# Tracing an antibody interface with archaeal eL33

The target was the archaeal large ribosomal subunit protein eL33.

Target sequence: MKGIILNYARGKHNQRNHHMLIEIEGVKSREEASRFIGRKVIWKSKTGKKIMGKIVKPHGEKGVVRARFDIGLPGQALGDEVLIR

Starting Fv, with heavy (HC) and light (LC) chains each numbered sequentially: VH: EVQLVQSGAEVKKPGESLKISCKGSGYNVKTSRLSWVRQMPGKGLEWMGFIIFRRSVINYAPSFQGQVTISADKSISTAYLQWSSLKASDTAMYYCARARYYGDSTPDDSWGQGTLVTVSS VL: DIQMTQSPSSLSASVGDRVTITCRASQSINDYLAWYQQKPGKAPKLLIYAGSSLLSGVPSRFSGSGSGTDFTLTISSLQPEDFATYYCQQGDELPFTFGQGTKVEIK

Predicted starting complex, target first:
């Protein structure tokens, strides 16, 4: 399952925030998004370094979720894909 | 093969509007961010901002916020940079650029050929 | 904003020389640092990503090192085609600032 990192959850003023907004591919409603709570998310850097996180809650009414990562993601991760397990 | 093709050079007068384009091919636009970079004559590179096509999420550098508009039409894989009222200080080369990431894929980087914008009375 | 300071601003060197260019970030950027080469009238071209990783197709005489705040681009044996301006760019924090550039001139 794949997602796209859209933005930092707490706005651009705190860019090294552990929380990210992720659009889940194929998910179109808050109800569908809620089924992903607790699932792991994985971001890979350009060198293959992995940063792990978990989906914590839906964000809005369309397939977007908030995920908390173990380490804050770099700005260059914005627009990247993530793997959702 | 990733290609970014920009619209042609522009000669404009102060106060005129302008919209320049960057059309991409050879990549999945949904997994990319596309940046705009300014280079004033004889000067270095300046990051202006980017767009994430999937939801049209836009981030501007603070010095460009409110000065230009970044937009996209993802149905034709095209990003735009737009001015409502050009100034002589907008005279520069403008590049679009992207990087592709997915999984363990080897990173790549692509730049458009540049669009020279000349603003003079 | 993260300020990126390159040193030197320009240099002249002979073919075969070892050239070193430095880039200093105003705060730690981990290894989220890229090096670009730009020849006159051309778009920039990526050489090095993640501080030290060489992009496929870039000659092995180019190397990058450093992490945190201090980064170095090295050309081990300068060639005539290496006449260009070199830029670092950080990708850690928006806005993704460039260094001011280093112009390399061949004697």
């Amino acid at each position: 399952m794949k997602g796209i990192i859209l933005n930092y959850a707490r706005g651009k003023h705190n860019q090294r925030n552990h929380h990210m907004l992720i659009e889940i591919e194929g998910v179109k409603s808050r109800e569908e998004a809620s089924r992903f709570i607790g699932r792991k998310v994985i971001w890979k850097s350009k060198t293959g370094k992995k940063i792990m996180g978990k989906i914590v809650k839906p964000h809005g009414e369309k397939g977007v979720v908030r995920a908390r990562f173990d380490i804050g993601l770099p700005g260059q991760a914005l627009g990247d894909e993530v793997l959702i397990r | 093969e990733v290609q970014l093709v920009q619209s042609g050079a522009e000669v404009k007068k102060p106060g005129e509007s302008l919209k320049i384009s960057c059309k991409g091919s050879g990549y999945n636009v949904k997994t990319s961010r596309l940046s705009w970079v300014r280079q004033m004559p004889g000067k270095g590179l300046e990051w202006m901002g980017f767009i994430i096509f999937r939801r049209s999420v836009i981030n501007y550098a603070p010095s460009f916020q409110g000065q230009v508009t970044i937009s996209a039409d993802k149905s034709i894989s095209t990003a735009y940079l737009q001015w409502s009222s050009l100034k002589a200080s907008d005279t520069a080369m403008y590049y679009c650029a992207r990087a592709r990431y997915y999984g363990d894929s080897t990173p790549d980087d692509s730049w458009g050929q540049g669009t020279l914008v000349t603003v003079s009375s | 904003d993260i300020q990126m300071t390159q040193s030197p601003s320009s240099l002249s060197a002979s073919v075969g020389d070892r050239v070193t260019i430095t880039c200093r970030a105003s705060q730690s950027i981990n290894d989220y640092l890229a090096w670009y080469q730009q020849k006159p009238g051309k778009a920039p071209k990526l050489l090095i990503y993640a501080g030290s990783s060489l992009l496929s197709g870039v000659p092995s005489r180019f190397s990058g090192s450093g992490s945190g705040t201090d980064f170095t681009l090295t050309i081990s044996s300068l060639q005539p085609e290496d006449f260009a301006t070199y830029y670092c760019q950080q990708g850690d924090e928006l806005p993704f600032t460039f260094g001011q550039g280093t112009k390399v001139e061949i004697k």

All structures and binding outcomes here were computed, with no measurements behind them.

## The heavy-chain loops and their light-chain neighbours

The first candidate carried HC D104S/T106G in CDR-H3, where Asp104 had formed a salt bridge with target Lys44 and Thr106 had lacked a stable partner. For this variant, we'd expect stronger binding than the starting design's, and it was carried forward. Both new residues only grazed the target, so their contacts did not explain the gain.

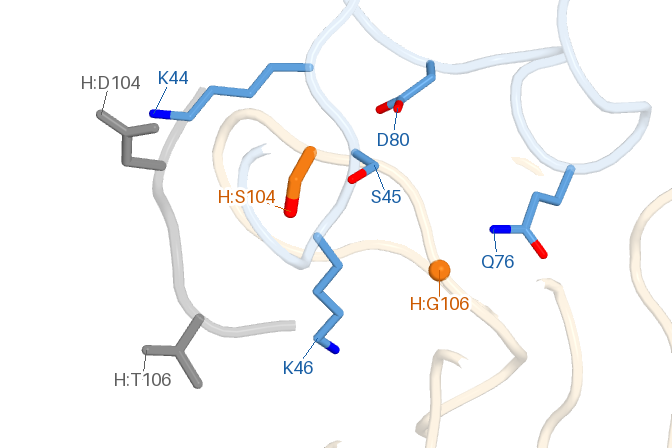
HC D104S/T106G near target Lys44, Lys46, Gln76 and Asp80, with old side chains gray, new ones orange and target residues blue. Only one of the repeated predictions is pictured each time, with dashes for its possible hydrogen bonds; only those that persist from model to model count as bonds in the text.

HC R33L came with LC S53L. In CDR-H1, Arg33 had hydrogen-bonded to the target backbone at Gln76 and Leu78, while LC Ser53 had brushed target Thr47. On this prediction, the pair would leave binding about the same, and it was not kept. Leucine gave up those bonds, but HC Tyr102 settled against target Gln76, perhaps compensating.

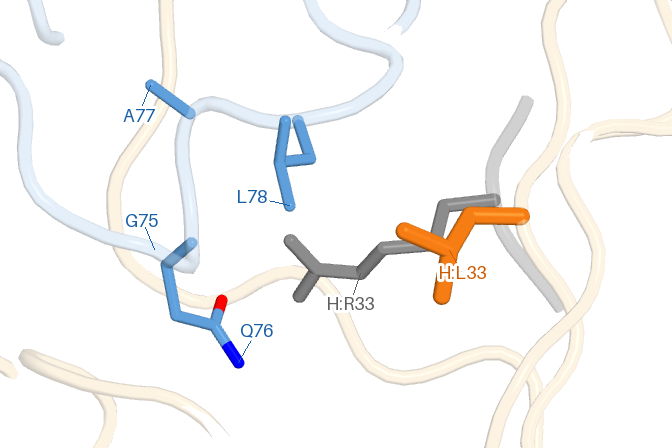
HC R33L beside target Gly75 through Leu78.

HC A99L enlarged a CDR-H3 residue with no lasting target contact. My read of the prediction was probably no real difference in affinity, so alanine stayed. Leucine just reached target Gln76, apparently burying too little to matter.

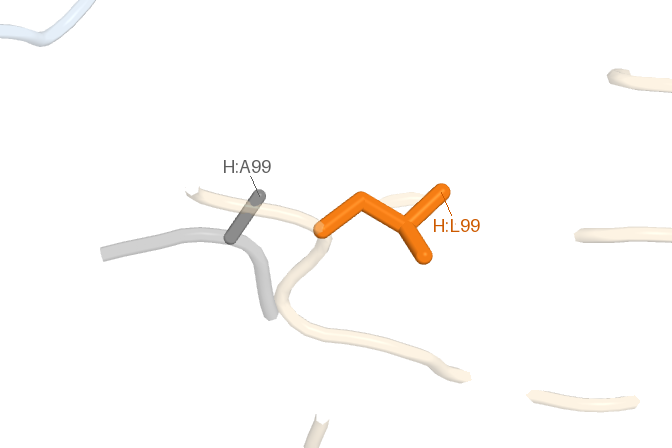
HC A99L, with no target residue close enough to draw.

Next came HC R100S with LC S53T/F96W. HC Arg100 had lacked a steady partner, LC Ser53 had skimmed target Thr47, and LC Phe96 had rested on target Gly75 and Gln76. We'd expect weaker binding than for the best design so far, which was retained. Tryptophan covered the same residues, but HC Arg33 no longer lay against target Gln76. Crowding was plausible, though no substitution was isolated.

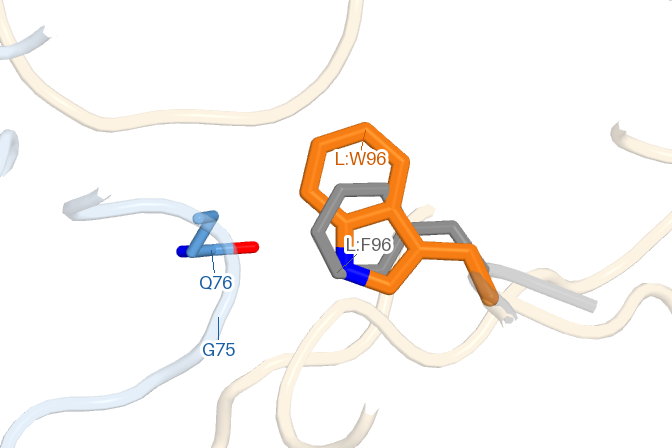
LC F96W beside target Gly75 and Gln76.

## Around target Glu23 and the Pro74–Gln76 segment

HC R54S/D109Y with LC D92G replaced residues salt-bridged to target Glu23, Lys46 and Arg16, respectively. On this prediction, the combination would strengthen binding, and it became the best design so far. HC Ser54 hydrogen-bonded to Glu23, HC Tyr109 found no stable contact, and LC Gly92 preserved a backbone bond to target Gly75. Those bridges seemed dispensable, but the gain could not be assigned to one substitution.

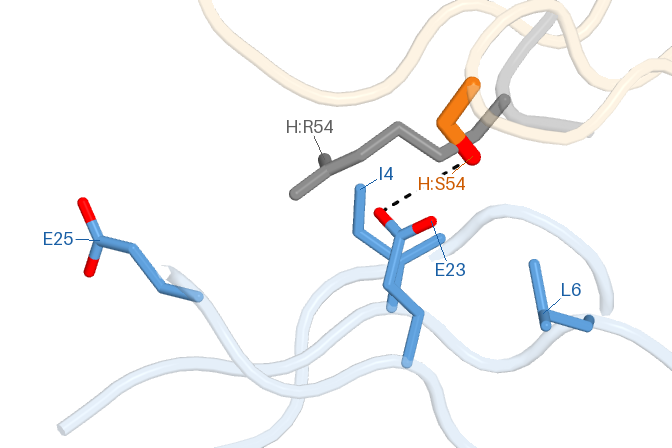
HC R54S near target Ile4, Leu6, Glu23 and Glu25.

HC P107A was paired with LC Y32K. The proline had grazed target Gln76, while the CDR-L1 tyrosine had lain across Pro74 and Gln76. I read the prediction as a large loss in affinity, and the pair was dropped. The antibody shifted, alanine made no steady contact, and lysine retained only Pro74. A flexible, charged chain probably covered this patch less well than a ring.

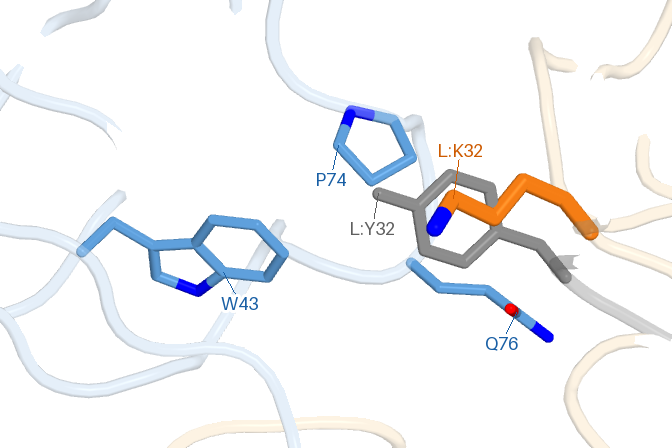
LC Y32K near target Trp43, Pro74 and Gln76.

HC R33H/S54G replaced the arginine engaging target Asp80 and the Gln76 and Leu78 backbone, plus the serine bonded to target Glu23. For this variant, we'd expect much weaker binding, and it was set aside. Those polar contacts disappeared and the pose moved. Since the candidate with HC Leu33 had been tolerated, losing arginine alone seemed an insufficient explanation.

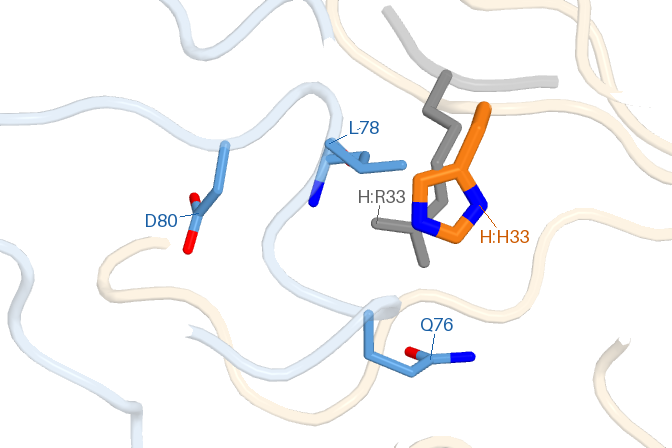
HC R33H near target Gln76, Leu78 and Asp80.

HC S54R restored the original CDR-H2 residue where serine had bonded to target Glu23. On this prediction, it would make binding little different, so serine remained. Arginine re-formed its salt bridge, suggesting that either hydrogen-bond donor could satisfy the carboxylate.

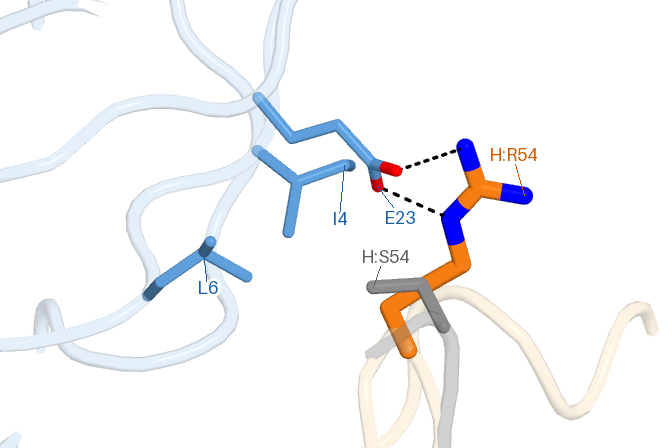
HC S54R near target Ile4, Leu6 and Glu23.

## CDR-H3 and CDR-L3

HC S105G removed a hydroxyl that had hydrogen-bonded to target Asp80. My read of the model was probably a gain in affinity, and this became the best design so far. Glycine bonded to Asp80 through its backbone, while HC Ser32, Gly103 and Ser104 gained hydrogen bonds to target Gly79, Glu81 and Lys46, respectively. Glycine's conformational freedom likely let the loop settle more closely.

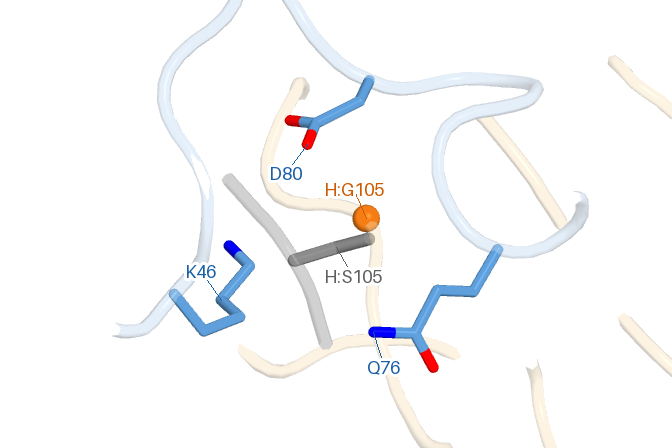
HC S105G near target Lys46, Gln76 and Asp80.

LC F96Y added a hydroxyl to the CDR-L3 ring covering target Gly75 and Gln76. We'd expect binding on par with the best design so far, and phenylalanine stayed. Tyrosine kept the packing and hydrogen-bonded to both residues' backbone, perhaps only repaying the cost of taking its hydroxyl out of water.

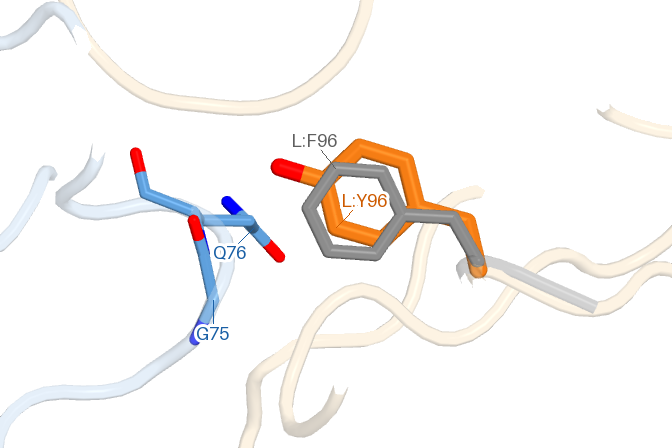
LC F96Y beside target Gly75 and Gln76.

HC Y102M came with LC G91L/F96W. HC Tyr102 had touched target Ile4, LC Gly91 had made a backbone bond to target Gln76, and LC Phe96 had covered Gly75 and Gln76. On this prediction, the set would weaken binding, and it was dropped. The light-chain contacts persisted and even grew, but methionine lost Ile4, HC Gly103 lost its bond to target Glu81, and HC Arg100 approached the likewise positive target Lys46. These CDR-H3 changes may have outweighed the added packing.

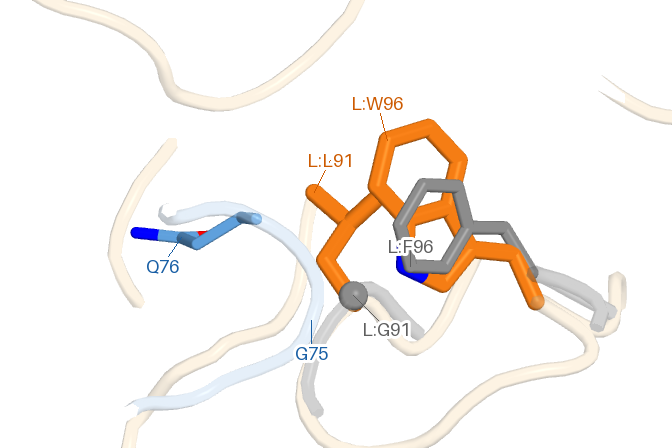
LC G91L/F96W beside target Gly75 and Gln76.

HC S54Y/S104L with LC G92R changed residues hydrogen-bonded to target Glu23, Lys46 and Gly75, respectively. For this variant, we'd expect far weaker binding, so it went no further. The pose shifted and both serine bonds vanished, although tyrosine leaned on target Ile4 and Glu23. LC Arg92 gained bonds to the target backbone but sat near target Arg16, so repulsion may have contributed.

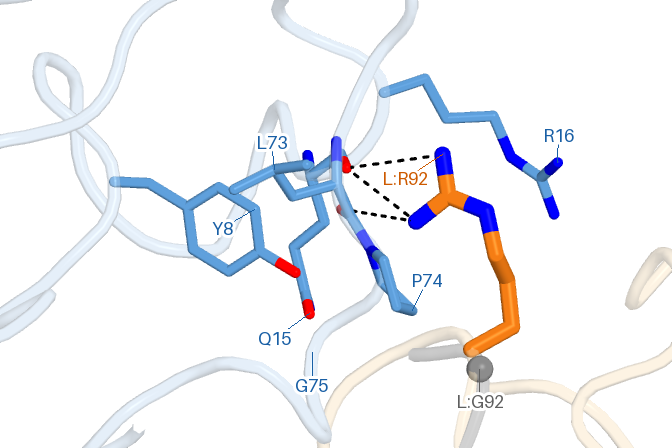
LC G92R near target Gln15, Arg16, Leu73, Pro74 and Gly75.

## The Leu6–Leu78 surface and its surroundings

HC F50H/R55Y was combined with LC G92T. HC Phe50 had contacted target Leu78, and HC Arg55 had lain along target Leu6, bridging to Glu23 and bonding to the Lys62 backbone. LC Gly92 had bonded to target Gly75. My read was a large predicted loss in affinity, and the set was discarded. Histidine and threonine preserved their predecessors' contacts, whereas tyrosine offered only packing. Losing arginine's polar bonds, along with several CDR-H3 contacts, plausibly hurt.

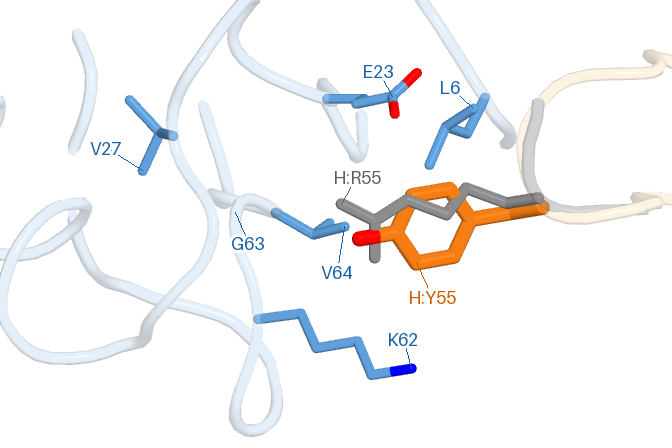
HC R55Y near target Leu6, Glu23, Lys62 and Val64.

LC D31Q/Y32P altered CDR-L1, where Asp31 had skimmed target Thr47 and Tyr32 had covered target Pro74 and Gln76. On this prediction, the pair would make binding much weaker, and it was not kept. Glutamine still only brushed Thr47, and proline retained only Gln76. As with lysine earlier, the replacement seemed unable to span the patch.

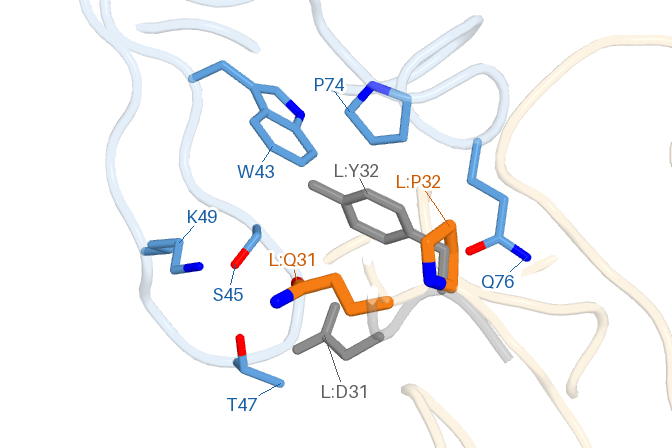
LC D31Q/Y32P near target Thr47, Lys49, Pro74 and Gln76.

HC I52R replaced a CDR-H2 side chain nestled among target Leu6, Leu78 and Gly79. I read the model as showing a large loss in affinity, so isoleucine stayed. Arginine reached target Ile4 but left both leucines, and backbone bonds to target Gly79 and Glu81 disappeared elsewhere. This hydrophobic site probably suited a compact, uncharged residue.

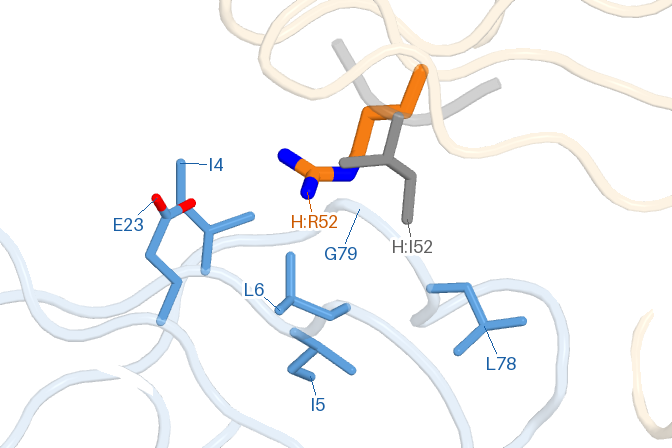
HC I52R among target Ile4, Leu6, Leu78 and Gly79.

HC Y102K changed the CDR-H3 ring resting against target Ile4. For this variant, we'd expect weaker binding, and tyrosine was retained. Lysine found no steady partner, and the hydrogen bonds from HC Ser32, Gly103 and Ser104 were lost, suggesting that the ring helped position the loop.

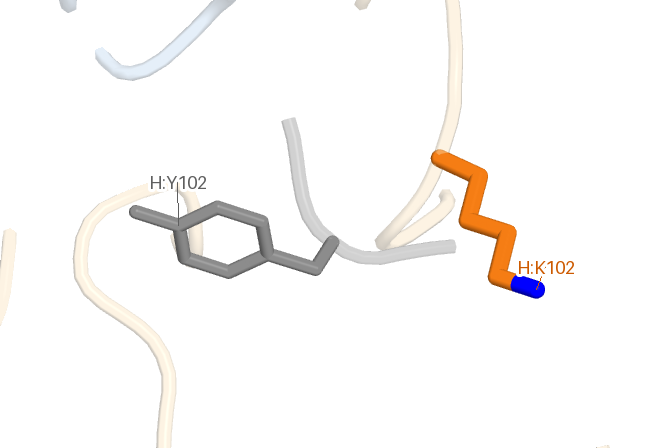
HC Y102K, with no target residue close enough to draw.

HC S54D replaced the serine hydrogen-bonded to target Glu23. On this prediction, it would make binding far weaker, and serine stayed. Aspartate made no lasting contact, HC Ile52 left target Leu78, and HC Arg55 lost its bond to target Lys62. Repulsion between the two carboxylates likely disturbed CDR-H2.

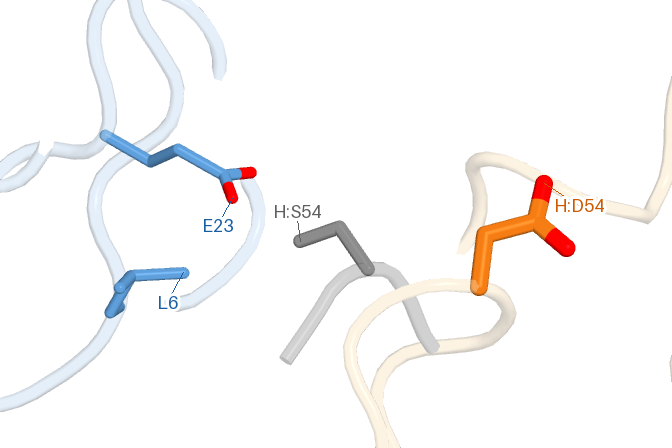
HC S54D near target Leu6 and Glu23.

## The whole interface

The best design overall carried HC R54S/D104S/S105G/T106G/D109Y and LC D92G. It was predicted to bind far more strongly than the start, with a confidently modelled interface.

Final sequence: VH: EVQLVQSGAEVKKPGESLKISCKGSGYNVKTSRLSWVRQMPGKGLEWMGFIIFSRSVINYAPSFQGQVTISADKSISTAYLQWSSLKASDTAMYYCARARYYGSGGPDYSWGQGTLVTVSS VL: DIQMTQSPSSLSASVGDRVTITCRASQSINDYLAWYQQKPGKAPKLLIYAGSSLLSGVPSRFSGSGSGTDFTLTISSLQPEDFATYYCQQGGELPFTFGQGTKVEIK

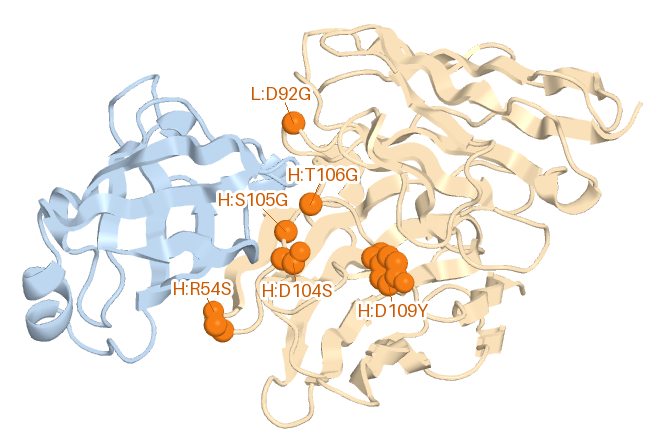
The final complex, with the target pale blue, the binder pale orange and side chains differing from the start as orange spheres.

The predictions favored hydrophobic cover for target Leu6 and Leu78, supplied by HC Phe50, Ile52 and Val57 with LC Leu94. Beside it, target Glu23 suited hydrogen-bond donors: HC Arg55, and serine or arginine at HC 54. Tyrosines were preferred at HC 102, against target Ile4, and apparently at LC 32, across target Pro74 and Gln76. LC 96 accepted phenylalanine or tyrosine.

They also favored a small, flexible stretch at HC 103–106, especially glycine at 105, bonding to target Lys46, Gln76, Asp80 and Glu81. The clearest things to avoid were arginine at HC 52, aspartate at HC 54 and lysine at HC 102. Larger replacements for the LC 91 and 92 glycines, and tryptophan at LC 96, also looked unfavorable, though they were only tried alongside other substitutions.